A binder at this site has to cover two kinds of surface: helices that mix hydrophobic side chains with lysines, and glycine-containing loops that offer little to grip except backbone. The target is a hybrid cluster protein-associated redox disulfide domain-containing protein from Fusobacteriales, or possibly one domain of it.

Target sequence: MVTKDMNILEAAQKYPVITTIFKKYGLGCIGCMVAAGETLGEGLEAHGLNADAVVAEINKLIEEENK

Starting antibody Fv: VH: EVQLVESGGGLVQPGGSLRLSCAASGFNFEYSSDNWVRQAPGKGLEWVGEIRSTIRRSTTHYAESVKGRFTISRDDSKNSLYLQMNSLKTEDTAVYYCAREEYYYDDEDYEYYYYLPWGQGTTVTVSS VL: DIVMTQTPLSLSVTPGQPASISCKSSQSEYADLWSLYLNWVLQKPGQSPQRLIYEGSNRDSGVPDRFSGSGSGTDFTLKISRVEAEDVGVYYCMQEFSGWTFGQGTKLEIK

This is the structural model for those sequences.
């Protein structure tokens, strides 16, 4: 499970599905957010997205993959 | 399916300006990452820049070789992408392609489909 | 700045024989994520580019299974198990982690 306070690099390394969700929202290249040390919340909100909603979507997919 | 068509290429003198268009047809997509790529005669592919759009914001990023001279923009009402090129140089001579990154999630099979359509290109010649 | 280095830059292959193209990234930071952002693109003569492989090893829709991508870290490979005449063109690796960067291209010709 991830939270919006998690570092983007750490979260993506642990849960690769995050990159799929970022691509869905047009955030295909994440290198600048990773280099800046942004959290999931910071990166999502900087692009005008609802961080809580997107994190919930990510966690739903993490649960689906564990089945 | 999305189809992309570039237009606006032509012959221009060094120091001049030119505006390229990329018209998208098909479904309106809420989120996209749109890219311009160019190919000088006899050379490889070179990325020019991108515009990433969410419903509320867009951000742009450019290759160093064009930064400050080129501007990427979108008009969602026309489903179109633009490349404004200023202070053109002979080394900007190339075929210019647009390409759009899109993801589709199919709820029925729980699968993601990643699409990357390319346009057919429009030619820019910068010469005296 | 990220540099993608392809080898070889040119291949001449007898039909039915295998081909292999190497791609190396100059950026070793975040190497464990590179496979998620590594693509292979083909430009056939007189055509627009088209993606063959995304995320290191996934074939795009309609791409024959004789094409396969592999690799990890900073080193990636595209293999064609049996080259056909329609495979002629220039092959590029491309990273999309931070902007797009193409390799120099590998021109594939039939011998």
């Amino acid at each position: 499970m991830v939270t919006k306070d998690m570092n983007i690099l750490e979260a993506a390394q642990k849960y690769p599905v995050i990159t799929t969700i970022f691509k869905k929202y047009g955030l295909g290249c994440i290198g600048c957010m990773v280099a800046a040390g942004e959290t999931l919340g910071e990166g999502l909100e900087a692009h005008g997205l609802n961080a809580d909603a997107v994190v919930a979507e990510i966690n739903k997919l993490i649960e689906e993959e564990n089945k | 399916e999305v189809q992309l068509v570039e237009s606006g290429g032509g012959l221009v003198q060094p120091g001049g300006s030119l505006r390229l268009s990329c018209a998208a047809s098909g479904f309106n997509f809420e989120y996209s990452s749109d890219n311009w790529v160019r190919q000088a005669p006899g050379k490889g592919l070179e990325w020019v820049g991108e515009i990433r759009s969410t419903i509320r914001r867009s951000t742009t990023h450019y290759a160093e070789s064009v930064k400050g001279r080129f501007t990427i923009s979108r008009d969602d009402s026309k489903n179109s992408l633009y490349l404004q090129m200023n202070s053109l140089k002979t080394e900007d001579t190339a075929v210019y392609y647009c390409a759009r990154e899109e993801y589709y999630y199919d709820d029925e099979d729980y699968e993601y489909y990643y699409y990357l359509p390319w346009g057919q290109g429009t030619t820019v010649t910068v010469s005296s | 700045d990220i540099v993608m280095t392809q080898t070889p830059l040119s291949l001449s292959v007898t039909p039915g024989q295998p081909a292999s193209i190497s791609c190396k990234s100059s950026q070793s930071e975040y190497a464990d994520l590179w496979s998620l952002y590594l693509n292979w693109v083909l430009q056939k003569p007189g055509q627009s580019p088209q993606r063959l492989i995304y995320e290191g090893s996934n074939r795009d829709s309609g791409v024959p299974d004789r094409f396969s991508g592999s690799g990890s870290g900073t080193d990636f490979t595209l293999k064609i198990s049996r080259v056909e005449a329609e495979d002629v063109g220039v092959y590029y690796c491309m990273q999309e982690f931070s902007g797009w960067t193409f390799g120099q291209g590998t021109k594939l010709e039939i011998k």

H: and L: mark the binder's heavy and light chains, and target residues have no prefix. Numbering is sequential along each chain. All structures and outcomes here come from computational prediction, with no assay behind them.

The first variant changes H:Tyr31 to Trp and L:Tyr37 to Gly in the starting design, the initial baseline. H:Tyr31 rests against Tyr25 and Leu49, and L:Tyr37 against Thr19, Lys23 and Ile30. Predicted binding is much weaker. No reliable pose emerges; glycine may leave a cavity, or tryptophan may fit poorly.

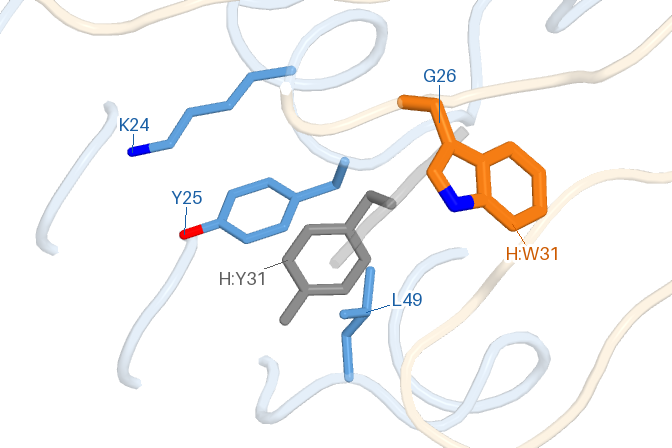
H:Tyr31 to Trp on the baseline pose, with the old side chain gray, the new one orange, and target Lys24, Tyr25, Gly26 and Leu49 blue. Only one of the repeated predictions is pictured each time, with dashes for its possible hydrogen bonds; the text goes by what most predictions agree on, which may be fewer bonds.

Next, H:Tyr103 to Ser accompanies L:Tyr37 to Ile. The two rings share Lys23, and H:Tyr103, in CDR-H3, also covers Thr20 and Lys24. This variant ranks far lower. Its placement is uncertain, plausibly because the target helix loses two aromatic partners at once.

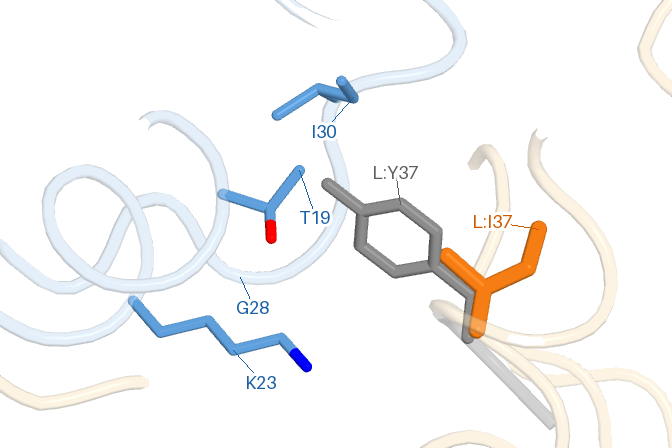
L:Tyr37 to Ile on the baseline pose, beside Thr19, Lys23 and Ile30.

In CDR-H1, H:Tyr31 to Gln replaces the ring on Tyr25 and Leu49, while H:Ser33 to Val replaces a residue that only grazes Gly26. Predicted affinity is much higher, and both substitutions enter the baseline. Glutamine still touches Tyr25 and hydrogen-bonds to the Lys24 backbone, while valine lies against Gly26 and Gly28. H:Glu50 gains a bond to the Cys29 backbone as H:Thr54 loses one to that of His47. A polar amide and a compact hydrophobe probably suit this exposed main chain, though their contributions cannot be separated.

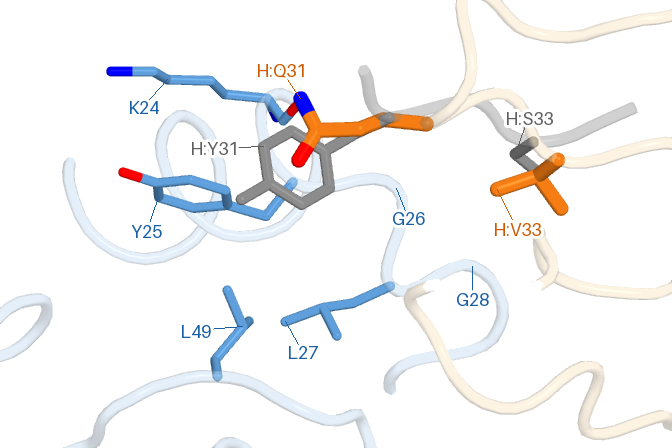
H:Tyr31 to Gln and H:Ser33 to Val, with Lys24 through Gly28 and Leu49.

On this baseline, H:Val33 to Tyr enlarges the residue over the glycines. H:Arg52 to Ile, in CDR-H2, removes a side chain that bonds to the Leu27 and Cys29 backbone and touches His47. The pair ranks far lower. Tyrosine reaches the backbone of Phe22 and Lys23 and isoleucine meets the glycines, but H:Glu50 and H:Arg56 lose their backbone bonds. The larger ring may disturb how the target loop sits.

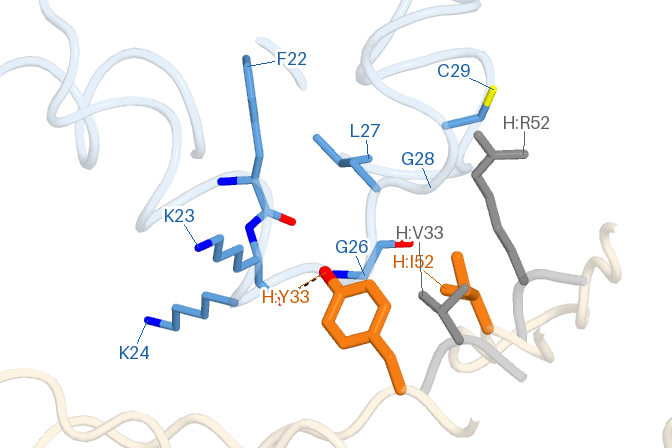
H:Val33 to Tyr and H:Arg52 to Ile, with Phe22, Lys23 and Gly26 through Cys29.

H:Arg56 to Val comes with L:Phe97 to Asp. The arginine bonds to the Tyr25 backbone and lies along Tyr25, His47 and Leu49; the CDR-L3 phenylalanine pairs its backbone with Ile30 and Gly31. Predicted binding is weaker. In a shifted pose, valine keeps Tyr25 and Leu49 without the bond, and aspartate hardly reaches the loop. Lost backbone bonds at both sites are a likely cause.

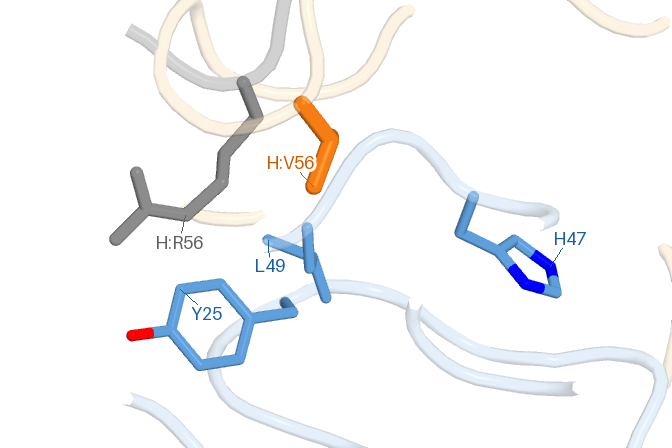
H:Arg56 to Val near Tyr25, His47 and Leu49, with the baseline laid onto the variant's pose.

Another variant combines H:Arg56 to Thr, at that same Tyr25 patch, with L:Asp32 to Ala, which removes a hydrogen-bond partner of Gln13. Predicted affinity is lower. Threonine retains the patch and bonds to the Gly26 backbone, whereas alanine scarcely meets Gln13. H:Ser53 gains backbone bonds, apparently too little to offset the losses.

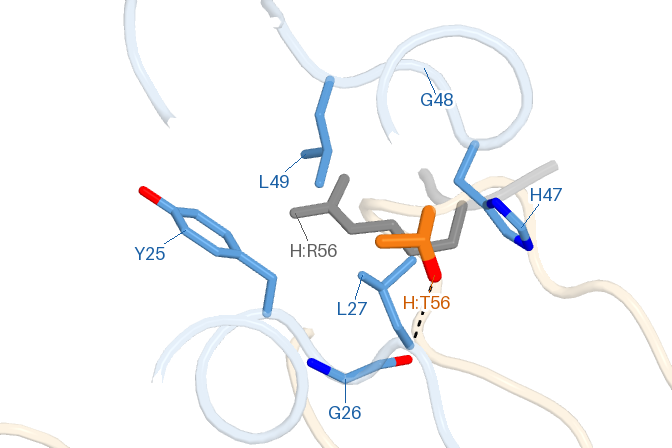
H:Arg56 to Thr among Tyr25, Gly26, Leu27, His47 and Leu49.

H:Arg57 to Ile alters a contact with His47, and L:Tyr37 to Leu replaces the ring on Thr19, Lys23 and Ile30, which in this baseline also hydrogen-bonds to Thr19. The result ranks far lower, with no dependable pose. Although the heavy-chain change may contribute, this suggests that hydrophobicity alone cannot replace L:Tyr37.

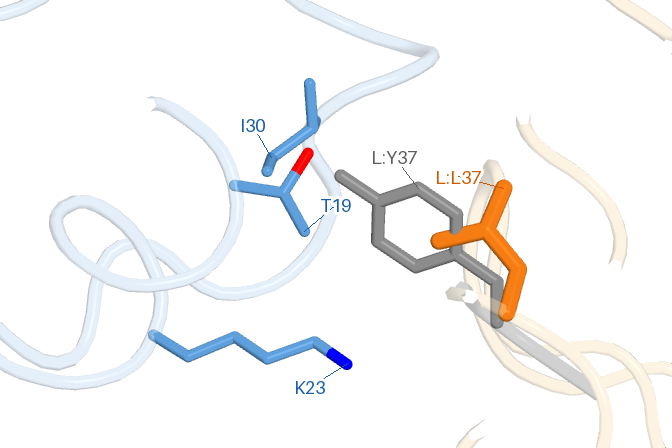
L:Tyr37 to Leu on the baseline pose, with Thr19, Lys23 and Ile30.

H:Arg57 to Gly and H:Tyr103 to Gly remove the side chains facing, respectively, His47 and the helical group Thr20, Lys23 and Lys24. Predicted binding is far weaker. H:Gly57 makes no consistent contact and H:Gly103 only brushes the lysines. Less buried surface and more flexible loops could both matter.

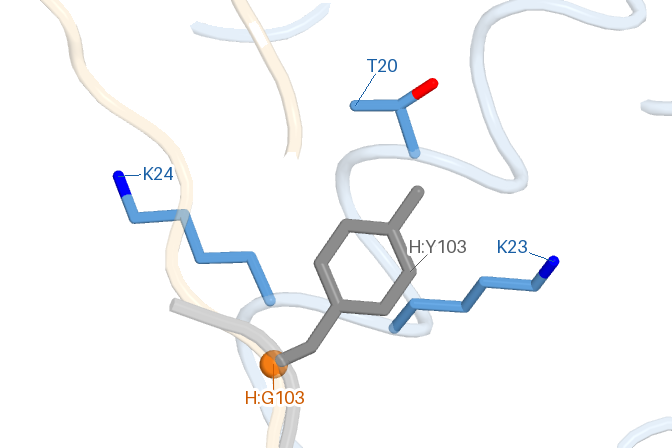
H:Tyr103 to Gly opposite Thr20, Lys23 and Lys24.

H:Arg56 to Asn shortens the residue spanning Tyr25, His47 and Leu49, while L:Leu33 to Phe enlarges one against Ala12 and Gln13. Predicted affinity is much lower. Asparagine keeps the Tyr25 backbone bond but otherwise rests only on His47, and phenylalanine adds Leu9. Reduced coverage of Tyr25 and Leu49 may matter, but the contacts do not readily explain so large a drop.

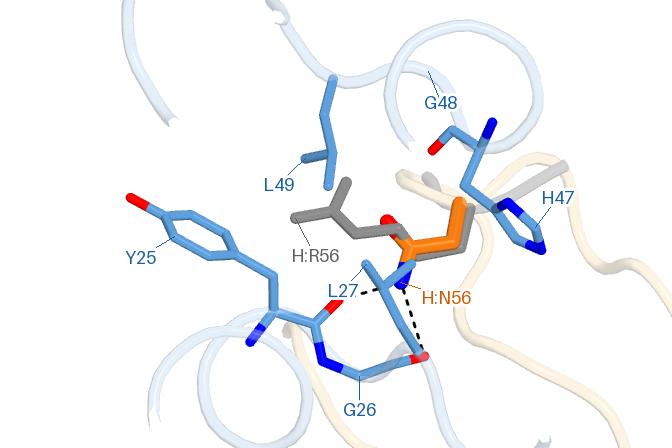
H:Arg56 to Asn, with Tyr25, His47 and Leu49.

H:Arg52 to Asn changes the partner of the Leu27 and Cys29 backbone, and H:Tyr103 to Glu puts an acid where the ring meets Lys23 and Lys24. This ranks far lower. The pose moves, and both new residues make only marginal contact. Opposite charge appears to be a poor substitute for a ring lying along the lysines' hydrocarbon stems.

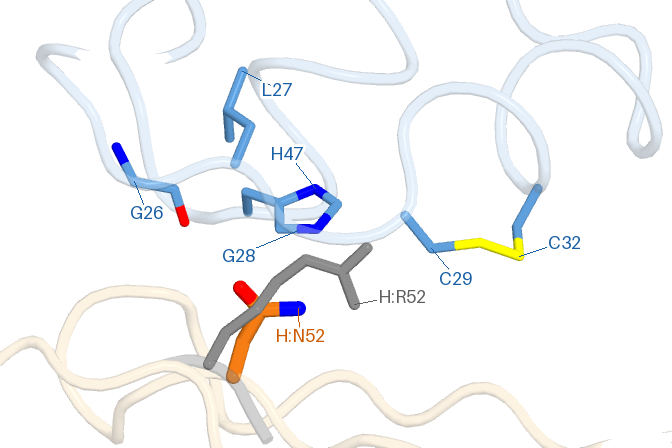
H:Arg52 to Asn beside Gly26 through Cys29, Cys32 and His47.

H:Glu50 to Arg reverses the charge of a residue bonded to the Cys29 backbone, and H:Arg56 to His replaces the one bonded to the Tyr25 backbone. Predicted binding is much weaker. The new arginine just skims Gly28, and histidine has no stable partner. Glutamate probably accepts a bond from a backbone NH, which arginine's side chain cannot do.

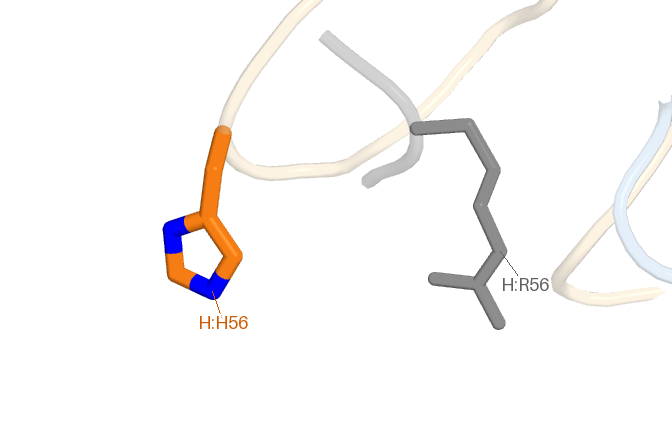
H:Arg56 to His, with the baseline laid onto the variant's pose and no target residue near enough to draw.

H:Arg52 to Phe, facing Leu27, Cys29 and His47, is paired with L:Tyr37 to Thr, facing Thr19, Lys23 and Ile30. The variant ranks far lower. It cannot be placed reliably, like every variant lacking L:Tyr37, which implicates that ring without isolating it.

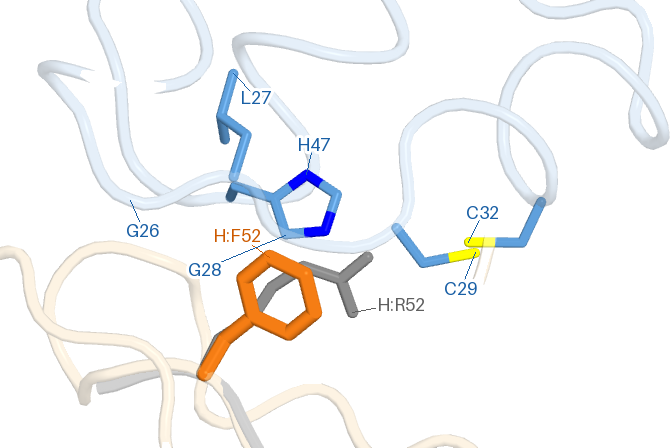
H:Arg52 to Phe on the baseline pose, near Leu27, Cys29 and His47.

H:Arg56 to Tyr brings a ring to the Tyr25 patch, and H:Tyr103 to Phe takes the hydroxyl off the ring on Thr20 and the lysines. Predicted affinity is far lower. H:Tyr56 touches only Gly48, and phenylalanine keeps the lysines but loses Thr20. Backbone bonds to Leu27 and Cys29 also disappear, so a loosened hold on the loop may contribute.

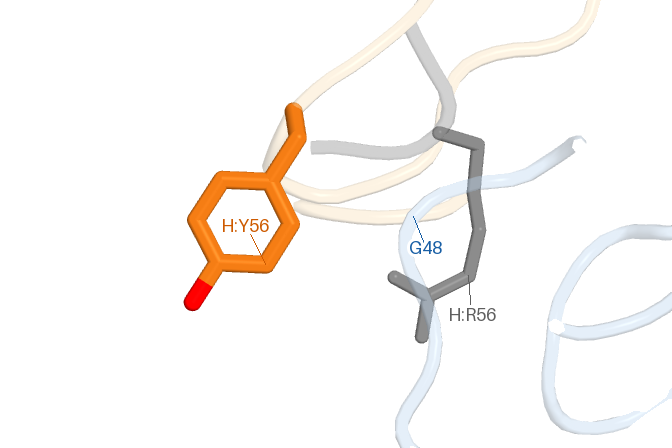
H:Arg56 to Tyr near Gly48, with the baseline laid onto the variant's pose.

H:Arg56 to Ser trims the side chain on Tyr25, His47 and Leu49. With it, L:Leu36 to Arg changes a residue that touches Pro16 and Thr19 and bonds to Lys23 through its own backbone. Predicted binding is weaker. Serine bonds to the Gly26 backbone, and arginine adds bonds to Thr20 and the Pro16 backbone, but H:Glu50 releases Cys29. The new polar contacts seemingly do not repay that loss and the reduced packing.

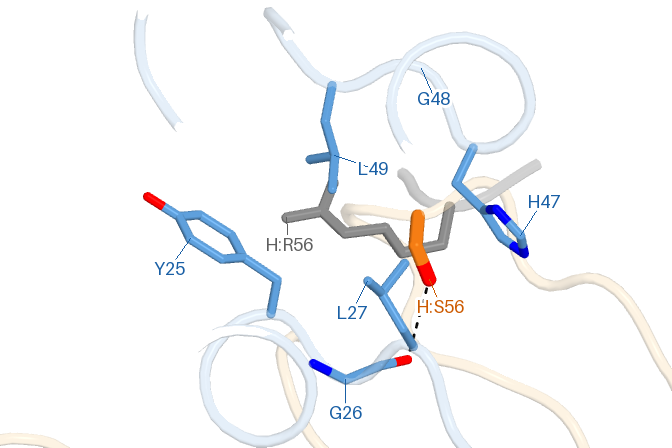
H:Arg56 to Ser, with Tyr25, Gly26, His47 and Leu49.

H:Arg52 to Thr shortens the residue bonded to the Leu27 and Cys29 backbone, and L:Asp32 to Asn neutralizes the partner of Gln13. Predicted affinity is higher, and both substitutions are kept. Threonine only grazes the loop, so the arginine's bonds appear dispensable. Asparagine bonds to the Gln13 backbone, and the L:Glu29 backbone also bonds to Gln13. H:Glu50 gains contact with Gly28 and H:Arg57 with Gly48, while L:Tyr30 loses Val34. The benefit may come from the bonding around Gln13, closer seating of the heavy chain, or both.

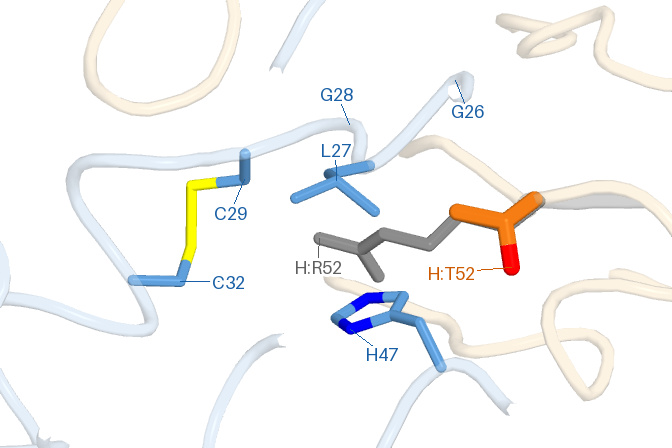
H:Arg52 to Thr beside Gly26 through Cys29, Cys32 and His47.

The best design overall carries H:Tyr31 to Gln, H:Ser33 to Val, H:Arg52 to Thr and L:Asp32 to Asn. It ranks far higher than the start, and its interface is confidently predicted.

Final sequence: VH: EVQLVESGGGLVQPGGSLRLSCAASGFNFEQSVDNWVRQAPGKGLEWVGEITSTIRRSTTHYAESVKGRFTISRDDSKNSLYLQMNSLKTEDTAVYYCAREEYYYDDEDYEYYYYLPWGQGTTVTVSS VL: DIVMTQTPLSLSVTPGQPASISCKSSQSEYANLWSLYLNWVLQKPGQSPQRLIYEGSNRDSGVPDRFSGSGSGTDFTLKISRVEAEDVGVYYCMQEFSGWTFGQGTKLEIK

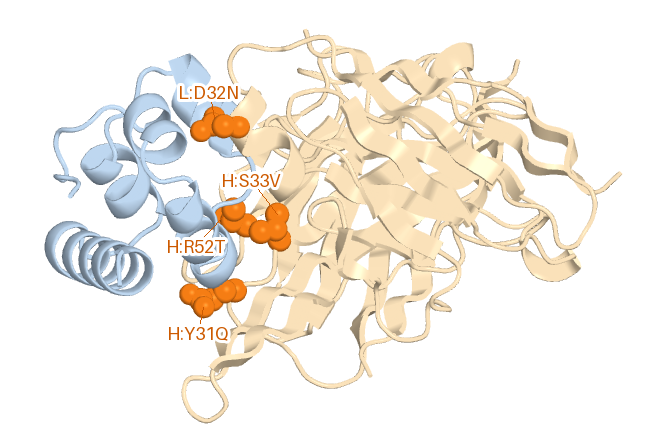
The final complex, with the target pale blue, the binder pale orange and the substituted side chains as orange spheres.

For this target, the predictions favor aromatic packing on the helix from Thr19 to Lys24, supplied by L:Tyr37 and H:Tyr103, with L:Leu36 alongside and L:Glu55 forming a salt bridge to Lys23. From Lys24 to Gly31 they favor backbone recognition: hydrogen bonds from H:Gln31, H:Arg56, H:Glu50 and the main chain of L:Phe97, with compact H:Val33 over the glycines. The long H:Arg56 side chain also covers Tyr25, His47 and Leu49. Near Gln13, the preferred design has a leucine at L:33 and a neutral amide at L:32, the latter together with threonine at H:52.

The predictions disfavor variants that replace L:Tyr37, H:Tyr103 or H:Arg56, reverse the charge of H:Glu50, or put large rings at H:33 or L:33. Because all substitutions come in pairs, these preferences at single positions remain inferences.